User: Which surface of the target does this 90-residue minibinder cover? The target is a KTSC domain-containing protein from Agrobacterium.

Target sequence: MKVLLKSKLIEGVDYDESANRLKIFLTNGQRREYCGVPRDVYEGFVDAESPGSYYVRQVRGNFSHNVQHQ

Starting binder: MKSKFEVYIEGITEKELEKIAKELKREIEREIKRRRYKLKVTYKVEKKGKYTVLHVTATPLSRKNAGEASFEIKELIIQKLLEKLQALAN

Reply: It covers an edge and a face of the target's sheet. The binder's first strand pairs with target Lys2, Leu4 and Lys6, its second helix lies across target Glu11, Asp14 and Phe25, and a loop reaches a target helix. All structures and outcomes here are model predictions, untested by experiment. Each candidate is compared with the reference, the best design so far.

User: In the binder's first strand, Glu6 pairs with the backbone of target Lys6, while Tyr8 pairs with target Leu4 and leans on Lys6. Would Glu6 to Pro with Tyr8 to Trp change binding?

Reply: Yes, it is predicted to weaken, and no reliable complex emerges. Proline lacks a backbone NH and probably disrupts strand pairing, though this candidate does not separate the replacements.

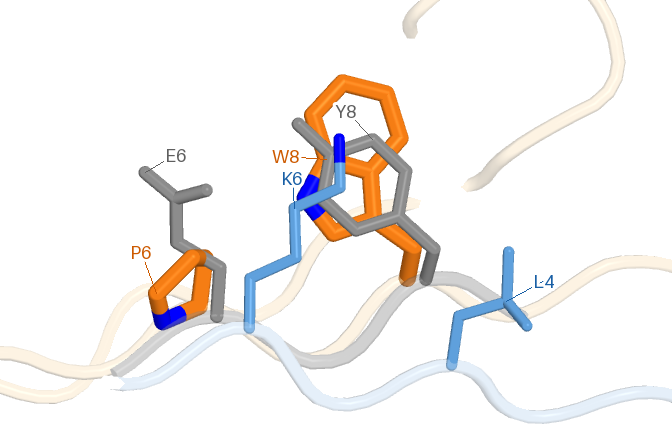
Glu6 to Pro and Tyr8 to Trp by target Leu4 and Lys6, with old side chains gray, new ones orange and target residues blue. Dashes in these pictures mark polar contacts in a single prediction; the text follows the consensus of the predictions, so the two can differ.

User: Binder loop residue Asn65 grazes target Asp14, and Ser70 in the second helix grazes target Glu11. Is Asn65 to Tyr with Ser70 to His favourable?

Reply: No, it is computed to be unfavourable. The binder has no dependable placement; either larger side chain might crowd the interface.

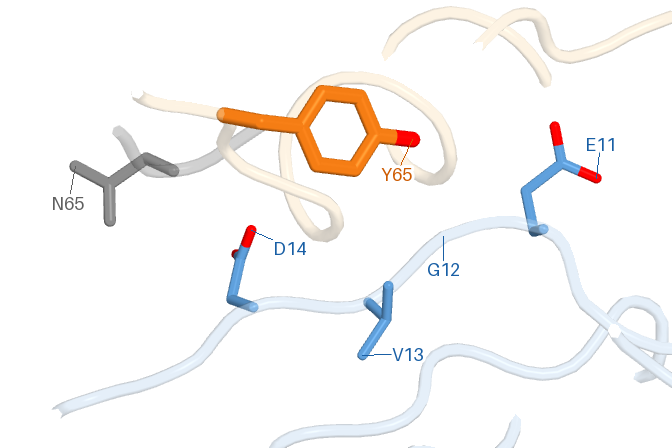
Asn65 to Tyr, overlaid on the reference pose, near target Glu11 through Asp14.

User: On the first strand, Ser3 hydrogen-bonds to target Glu11 and Glu10 pairs with target Lys2. Is binding better or worse after Ser3 to Asp and Glu10 to Tyr?

Reply: Far worse in the prediction, with no trustworthy pose. Repulsion between Asp3 and target Glu11 is plausible, but Tyr10 may contribute.

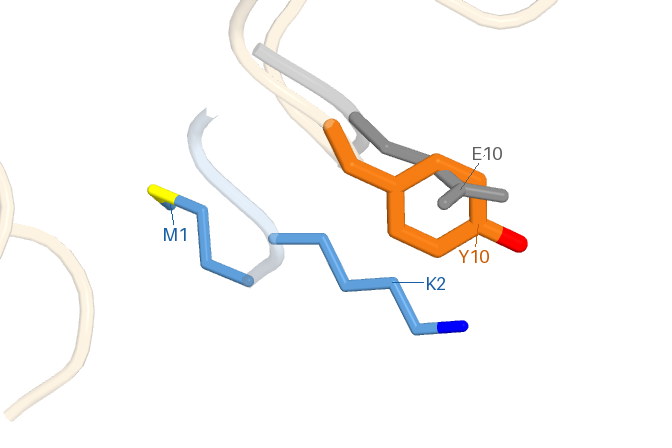
Glu10 to Tyr, overlaid on the reference pose, near target Met1 and Lys2.

User: Ala58, on the binder's third strand, has no steady target contact. Would Ala58 to Lys make a difference?

Reply: Yes, predicted binding is stronger, and this becomes the reference. Lys58 forms a salt bridge with target Glu11, to which binder Ser70 now hydrogen-bonds, while binder Met1 loses touch with target Val13. Complementing the glutamate's charge probably explains the gain.

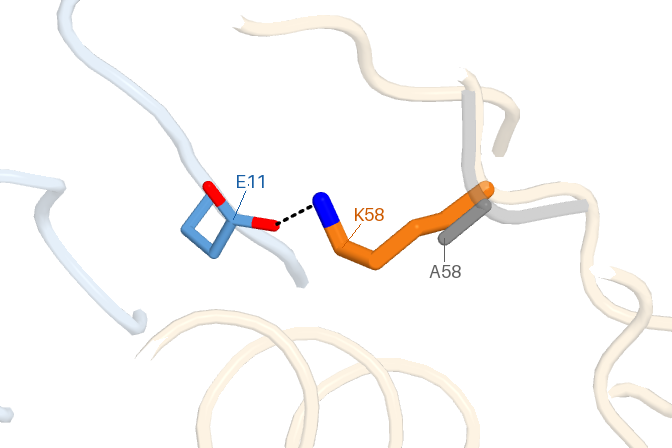
Ala58 to Lys beside target Glu11.

User: Binder loop residue Arg63 forms a salt bridge with target Glu43, near the like-charged Arg39. Leu85, in the second helix, rests on target Met1. Is Arg63 to Ser with Leu85 to Asn favourable?

Reply: No, it is modelled as strongly unfavourable. Ser63 only brushes target Asp14, while Asn85 still meets target Met1. Losing the bridge and putting a polar group against methionine could both hurt.

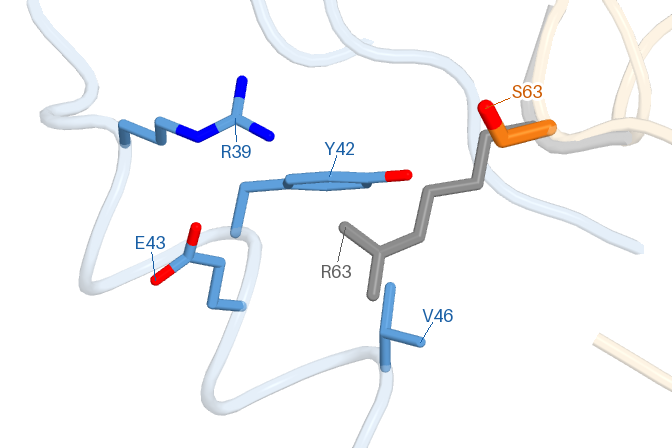
Arg63 to Ser near target Arg39, Tyr42 and Glu43.

User: Tyr51, on the third strand, lies against target Leu4. Is binding better or worse with Tyr51 to Leu, plus Arg63 to Tyr at that salt bridge?

Reply: Worse, the model suggests. Leu51 has no steady contact, and Tyr63 merely skims target Asp14 and Tyr42. Either lost interaction could be responsible.

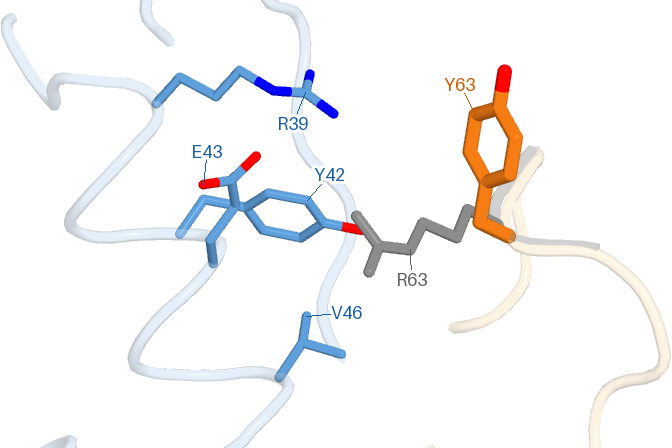
Arg63 to Tyr near target Arg39, Tyr42 and Glu43.

User: The binder's own Met1 touches target Ile10 and Pro51, and its Tyr8 meets target Leu4 and Lys6. Would Met1 to Ile with Tyr8 to Trp alter binding?

Reply: No, predicted binding is essentially unchanged, so neither is kept. Ile1 additionally reaches target Gly12, Val13 and Val46, without evident benefit. Trp8 preserves the old contacts, which points to proline as the earlier problem.

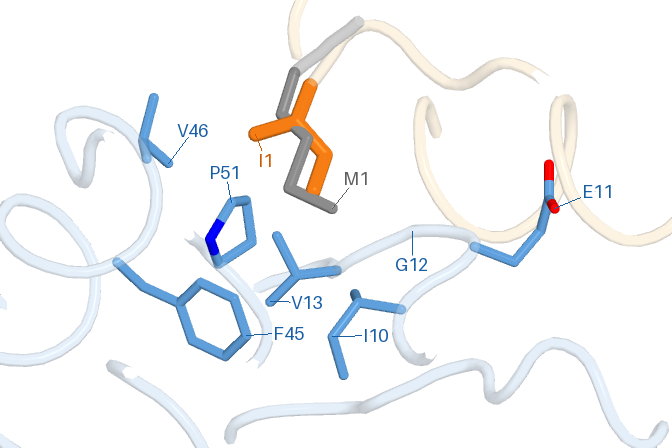
Met1 to Ile among target Ile10, Gly12, Val13, Val46 and Pro51.

User: At that same strand position, is Tyr8 to Leu alone favourable?

Reply: It is predicted to be neutral, and Tyr8 stays. Leucine still pairs with target Leu4 and touches Lys6, so an aromatic ring seems unnecessary.

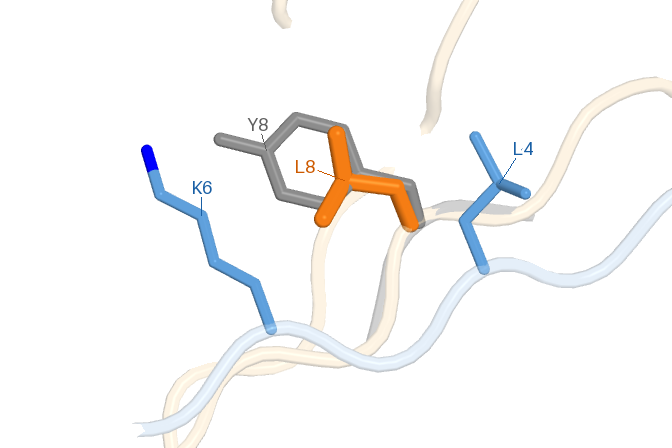
Tyr8 to Leu beside target Leu4 and Lys6.

User: Phe71, in the second helix, sits against target Glu11, Phe25, Gly29 and Arg31, while binder Asn65 grazes target Asp14. Would the binder bind better or worse after Asn65 to Phe and Phe71 to Tyr?

Reply: Worse, as computed. Phe65 remains peripheral and Tyr71 loses target Arg31, although binder Gly67 gains a backbone bond to target Val13. The added hydroxyl may fit poorly, but its effect is not isolated.

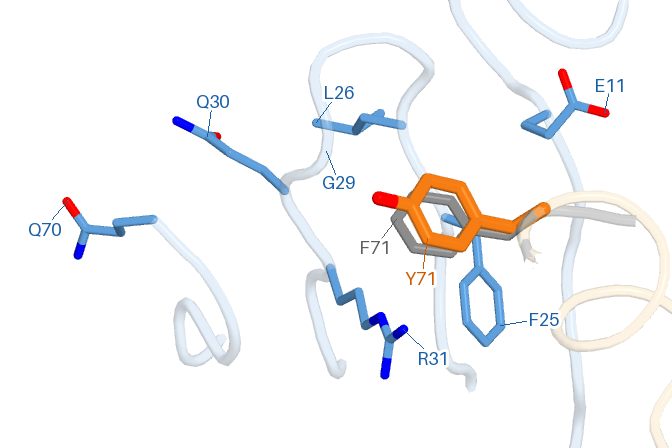
Phe71 to Tyr among target Glu11, Phe25, Gly29 and Arg31.

User: Would Arg63 to Lys, at the bridge to target Glu43, change binding?

Reply: Yes, it is expected to weaken. Lysine keeps the charge but loses the bridge, only brushing target Asp14 and Tyr42. Arginine's longer reach and forked tip probably matter.

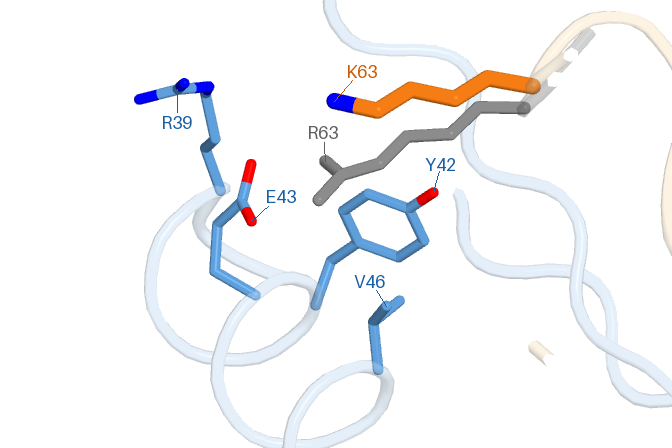
Arg63 to Lys near target Arg39, Tyr42 and Glu43.

User: Binder Glu10 pairs with and rests against target Lys2. Is Glu10 to Val favourable alongside Arg63 to Asn, opposite target Glu43?

Reply: No, the prediction is unfavourable. Val10 keeps its contacts, but Asn63 makes no bridge and binder Tyr51 leaves target Leu4. Those losses are the likelier cause.

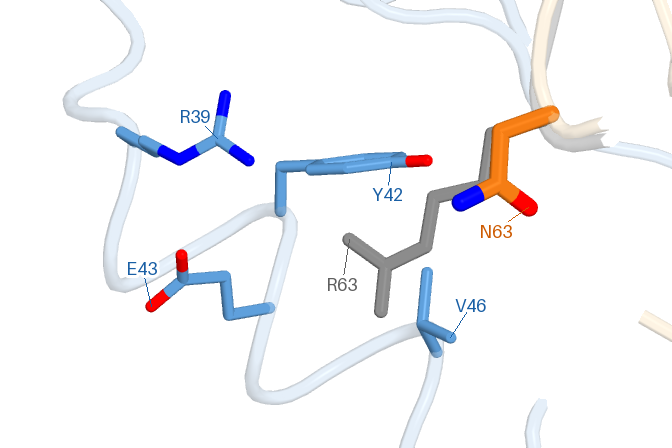
Arg63 to Asn near target Arg39, Tyr42 and Glu43.

User: Lys48, on the binder's second strand, has no steady target contact, while Lys58 bridges to target Glu11. Is binding better or worse after Lys48 to Glu and Lys58 to Ala?

Reply: Far worse in the model, with no reliable complex. Alanine cannot form the bridge, but the starting binder docks with Ala58, so Glu48 may add to the damage.

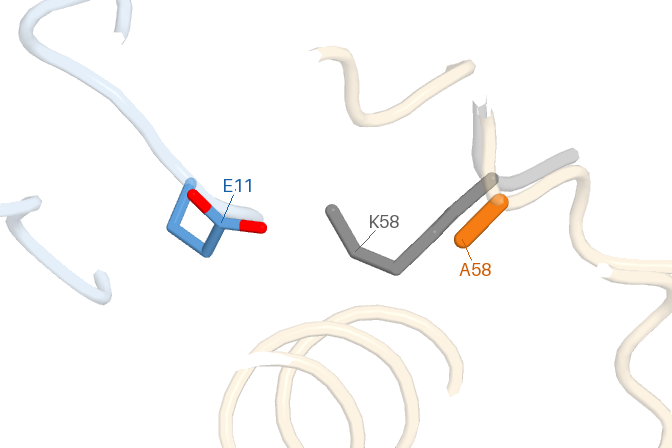
Lys58 to Ala beside target Glu11.

User: In the second helix, Phe71 covers the patch around target Phe25, and Ile78 touches target Leu5. Would Phe71 to Tyr with Ile78 to Leu affect binding?

Reply: Yes, predicted binding is weaker. Both keep their partners, so the contacts do not explain it. Tyr71 appears in two poorer candidates, though never alone.

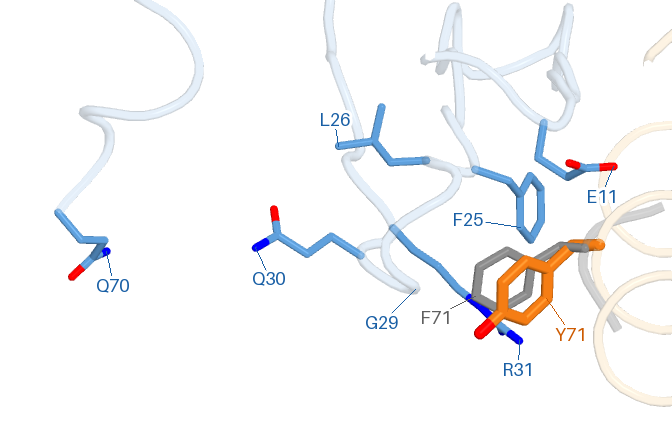
Phe71 to Tyr among target Glu11, Phe25, Gly29 and Arg31.

User: Is Arg63 to Ile, again opposite target Glu43, favourable?

Reply: No, it is computed to be unfavourable. Isoleucine scarcely reaches target Asp14 and Tyr42, apparently too little to replace the salt bridge.

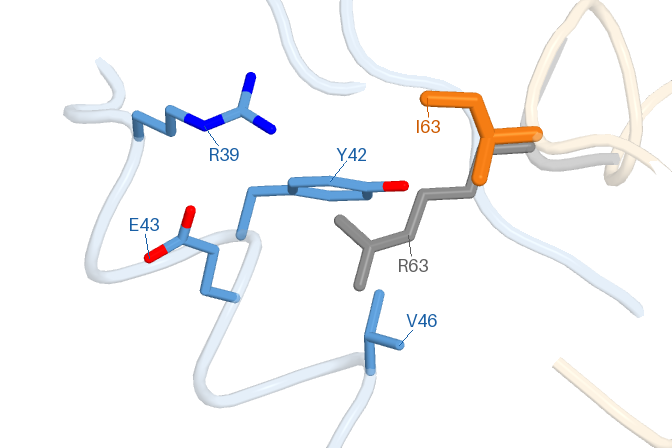
Arg63 to Ile near target Arg39, Tyr42 and Glu43.

User: Glu68, in the second helix, touches target Phe25 and bonds through its backbone to the like-charged Asp14. Binder Leu85 meets target Met1. Is binding better or worse with Glu68 to Lys and Leu85 to Ile?

Reply: Worse, by prediction. Both retain their contacts and the like-charge pairing disappears, but binder Glu72 loses its salt bridge with target Arg31. Lys68 may disturb that bridge, though Ile85 could also matter.

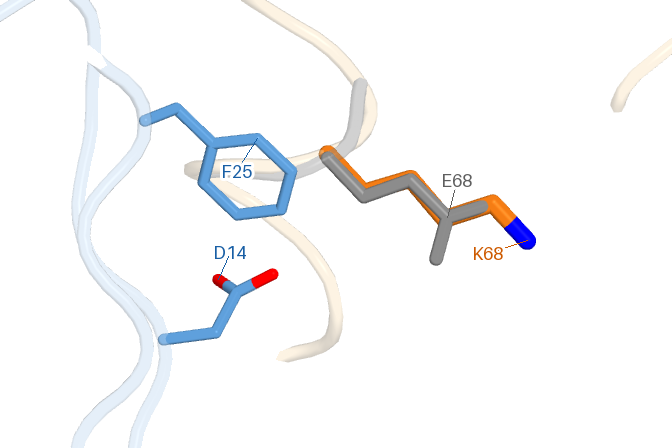
Glu68 to Lys beside target Asp14 and Phe25.

User: Gly67, early in that helix, hydrogen-bonds through its backbone to target Asp14. Would Gly67 to Met change binding?

Reply: Yes, it is predicted to be far weaker, and no convincing pose remains. The helix probably sits too close to the target to admit a bulky side chain.

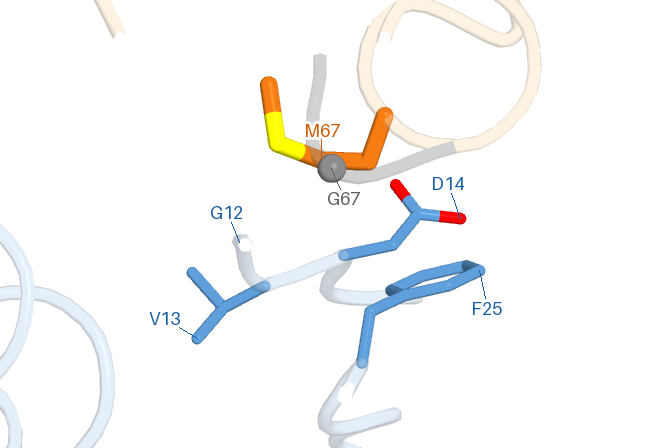
Gly67 to Met near target Gly12, Val13, Asp14 and Phe25.

User: Binder Glu6 pairs with the backbone of target Lys6. Is Glu6 to Trp favourable?

Reply: It is modelled as neutral and is not kept. Trp6 maintains the pairing and adds contact with target Lys6 and Ser7, suggesting that the backbone matters most here.

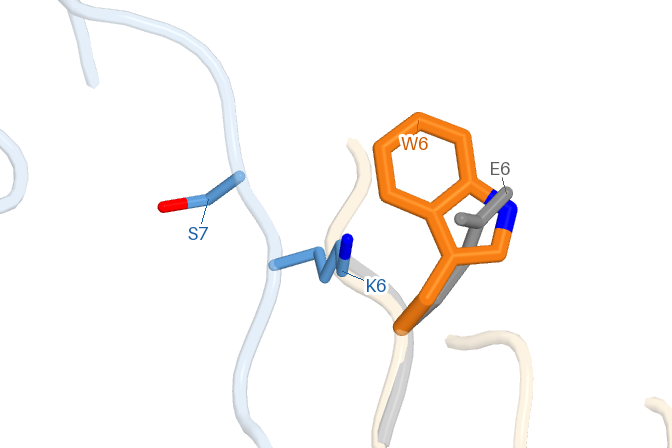
Glu6 to Trp beside target Lys6 and Ser7.

User: Binder Tyr51 rests on target Leu4. Lys74, in the second helix, hydrogen-bonds to target Ser7 and bridges to Glu11. Is binding better or worse after Tyr51 to Phe and Lys74 to Arg?

Reply: Far better in the prediction, making this the reference. Phe51 still covers target Leu4. Arg74 keeps lysine's partners and also reaches target Thr27, bonding to its backbone. Binder Ser70 trades its bond to the backbone of target Glu11 for packing against that residue. Arginine's extra hydrogen-bond donors offer a likely explanation, but neither replacement is tried alone.

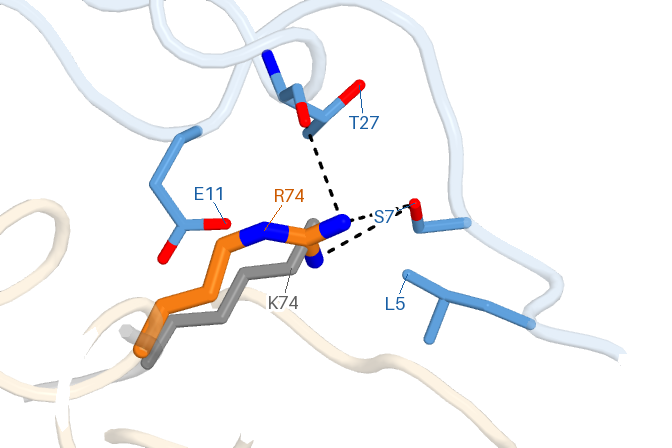
Lys74 to Arg among target Leu5, Ser7, Glu11 and Thr27.

User: Which design is best overall?

Reply: The one carrying Tyr51 to Phe, Ala58 to Lys and Lys74 to Arg, which is predicted to bind far better than the start.

Final binder: MKSKFEVYIEGITEKELEKIAKELKREIEREIKRRRYKLKVTYKVEKKGKFTVLHVTKTPLSRKNAGEASFEIRELIIQKLLEKLQALAN

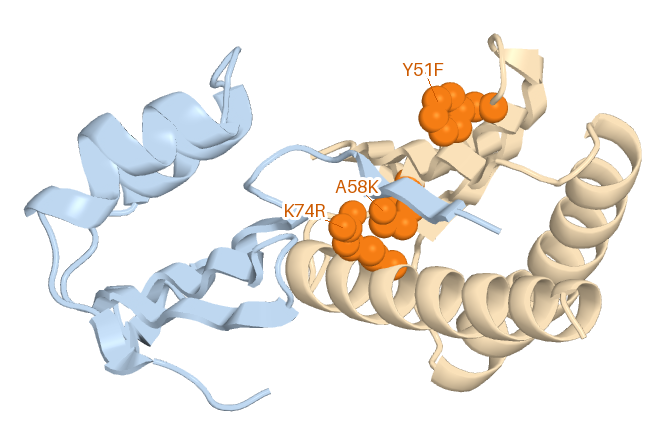
The final complex, with the target pale blue, the binder pale orange and the replaced side chains as orange spheres.

User: What does this target want from a binder?

Reply: The predictions favour positive charges and hydrogen-bond donors around target Glu11: binder Lys58 and Arg74, supported by the small Ser3 and Ser70. They also favour arginine at binder position 63 to reach target Glu43, where even lysine falls short.

Along the target's strand edge, binder positions 6, 8 and 10 supply backbone pairing, and 6 and 8 tolerate other side chains. The best model keeps nonpolar Phe51, Phe71, Ile78 and Leu85 against target Leu4, Phe25, Leu5 and Met1 respectively, with tiny Gly67 beside target Asp14 and acidic Glu72 opposite target Arg31.

The predictions argue against bulk at binder position 67 and against replacing Arg63. Less firmly, since the evidence comes from paired replacements, they discourage proline in the pairing strand, an acid at 3, large rings at 65 or 70, lysine at 68 and tyrosine at 71.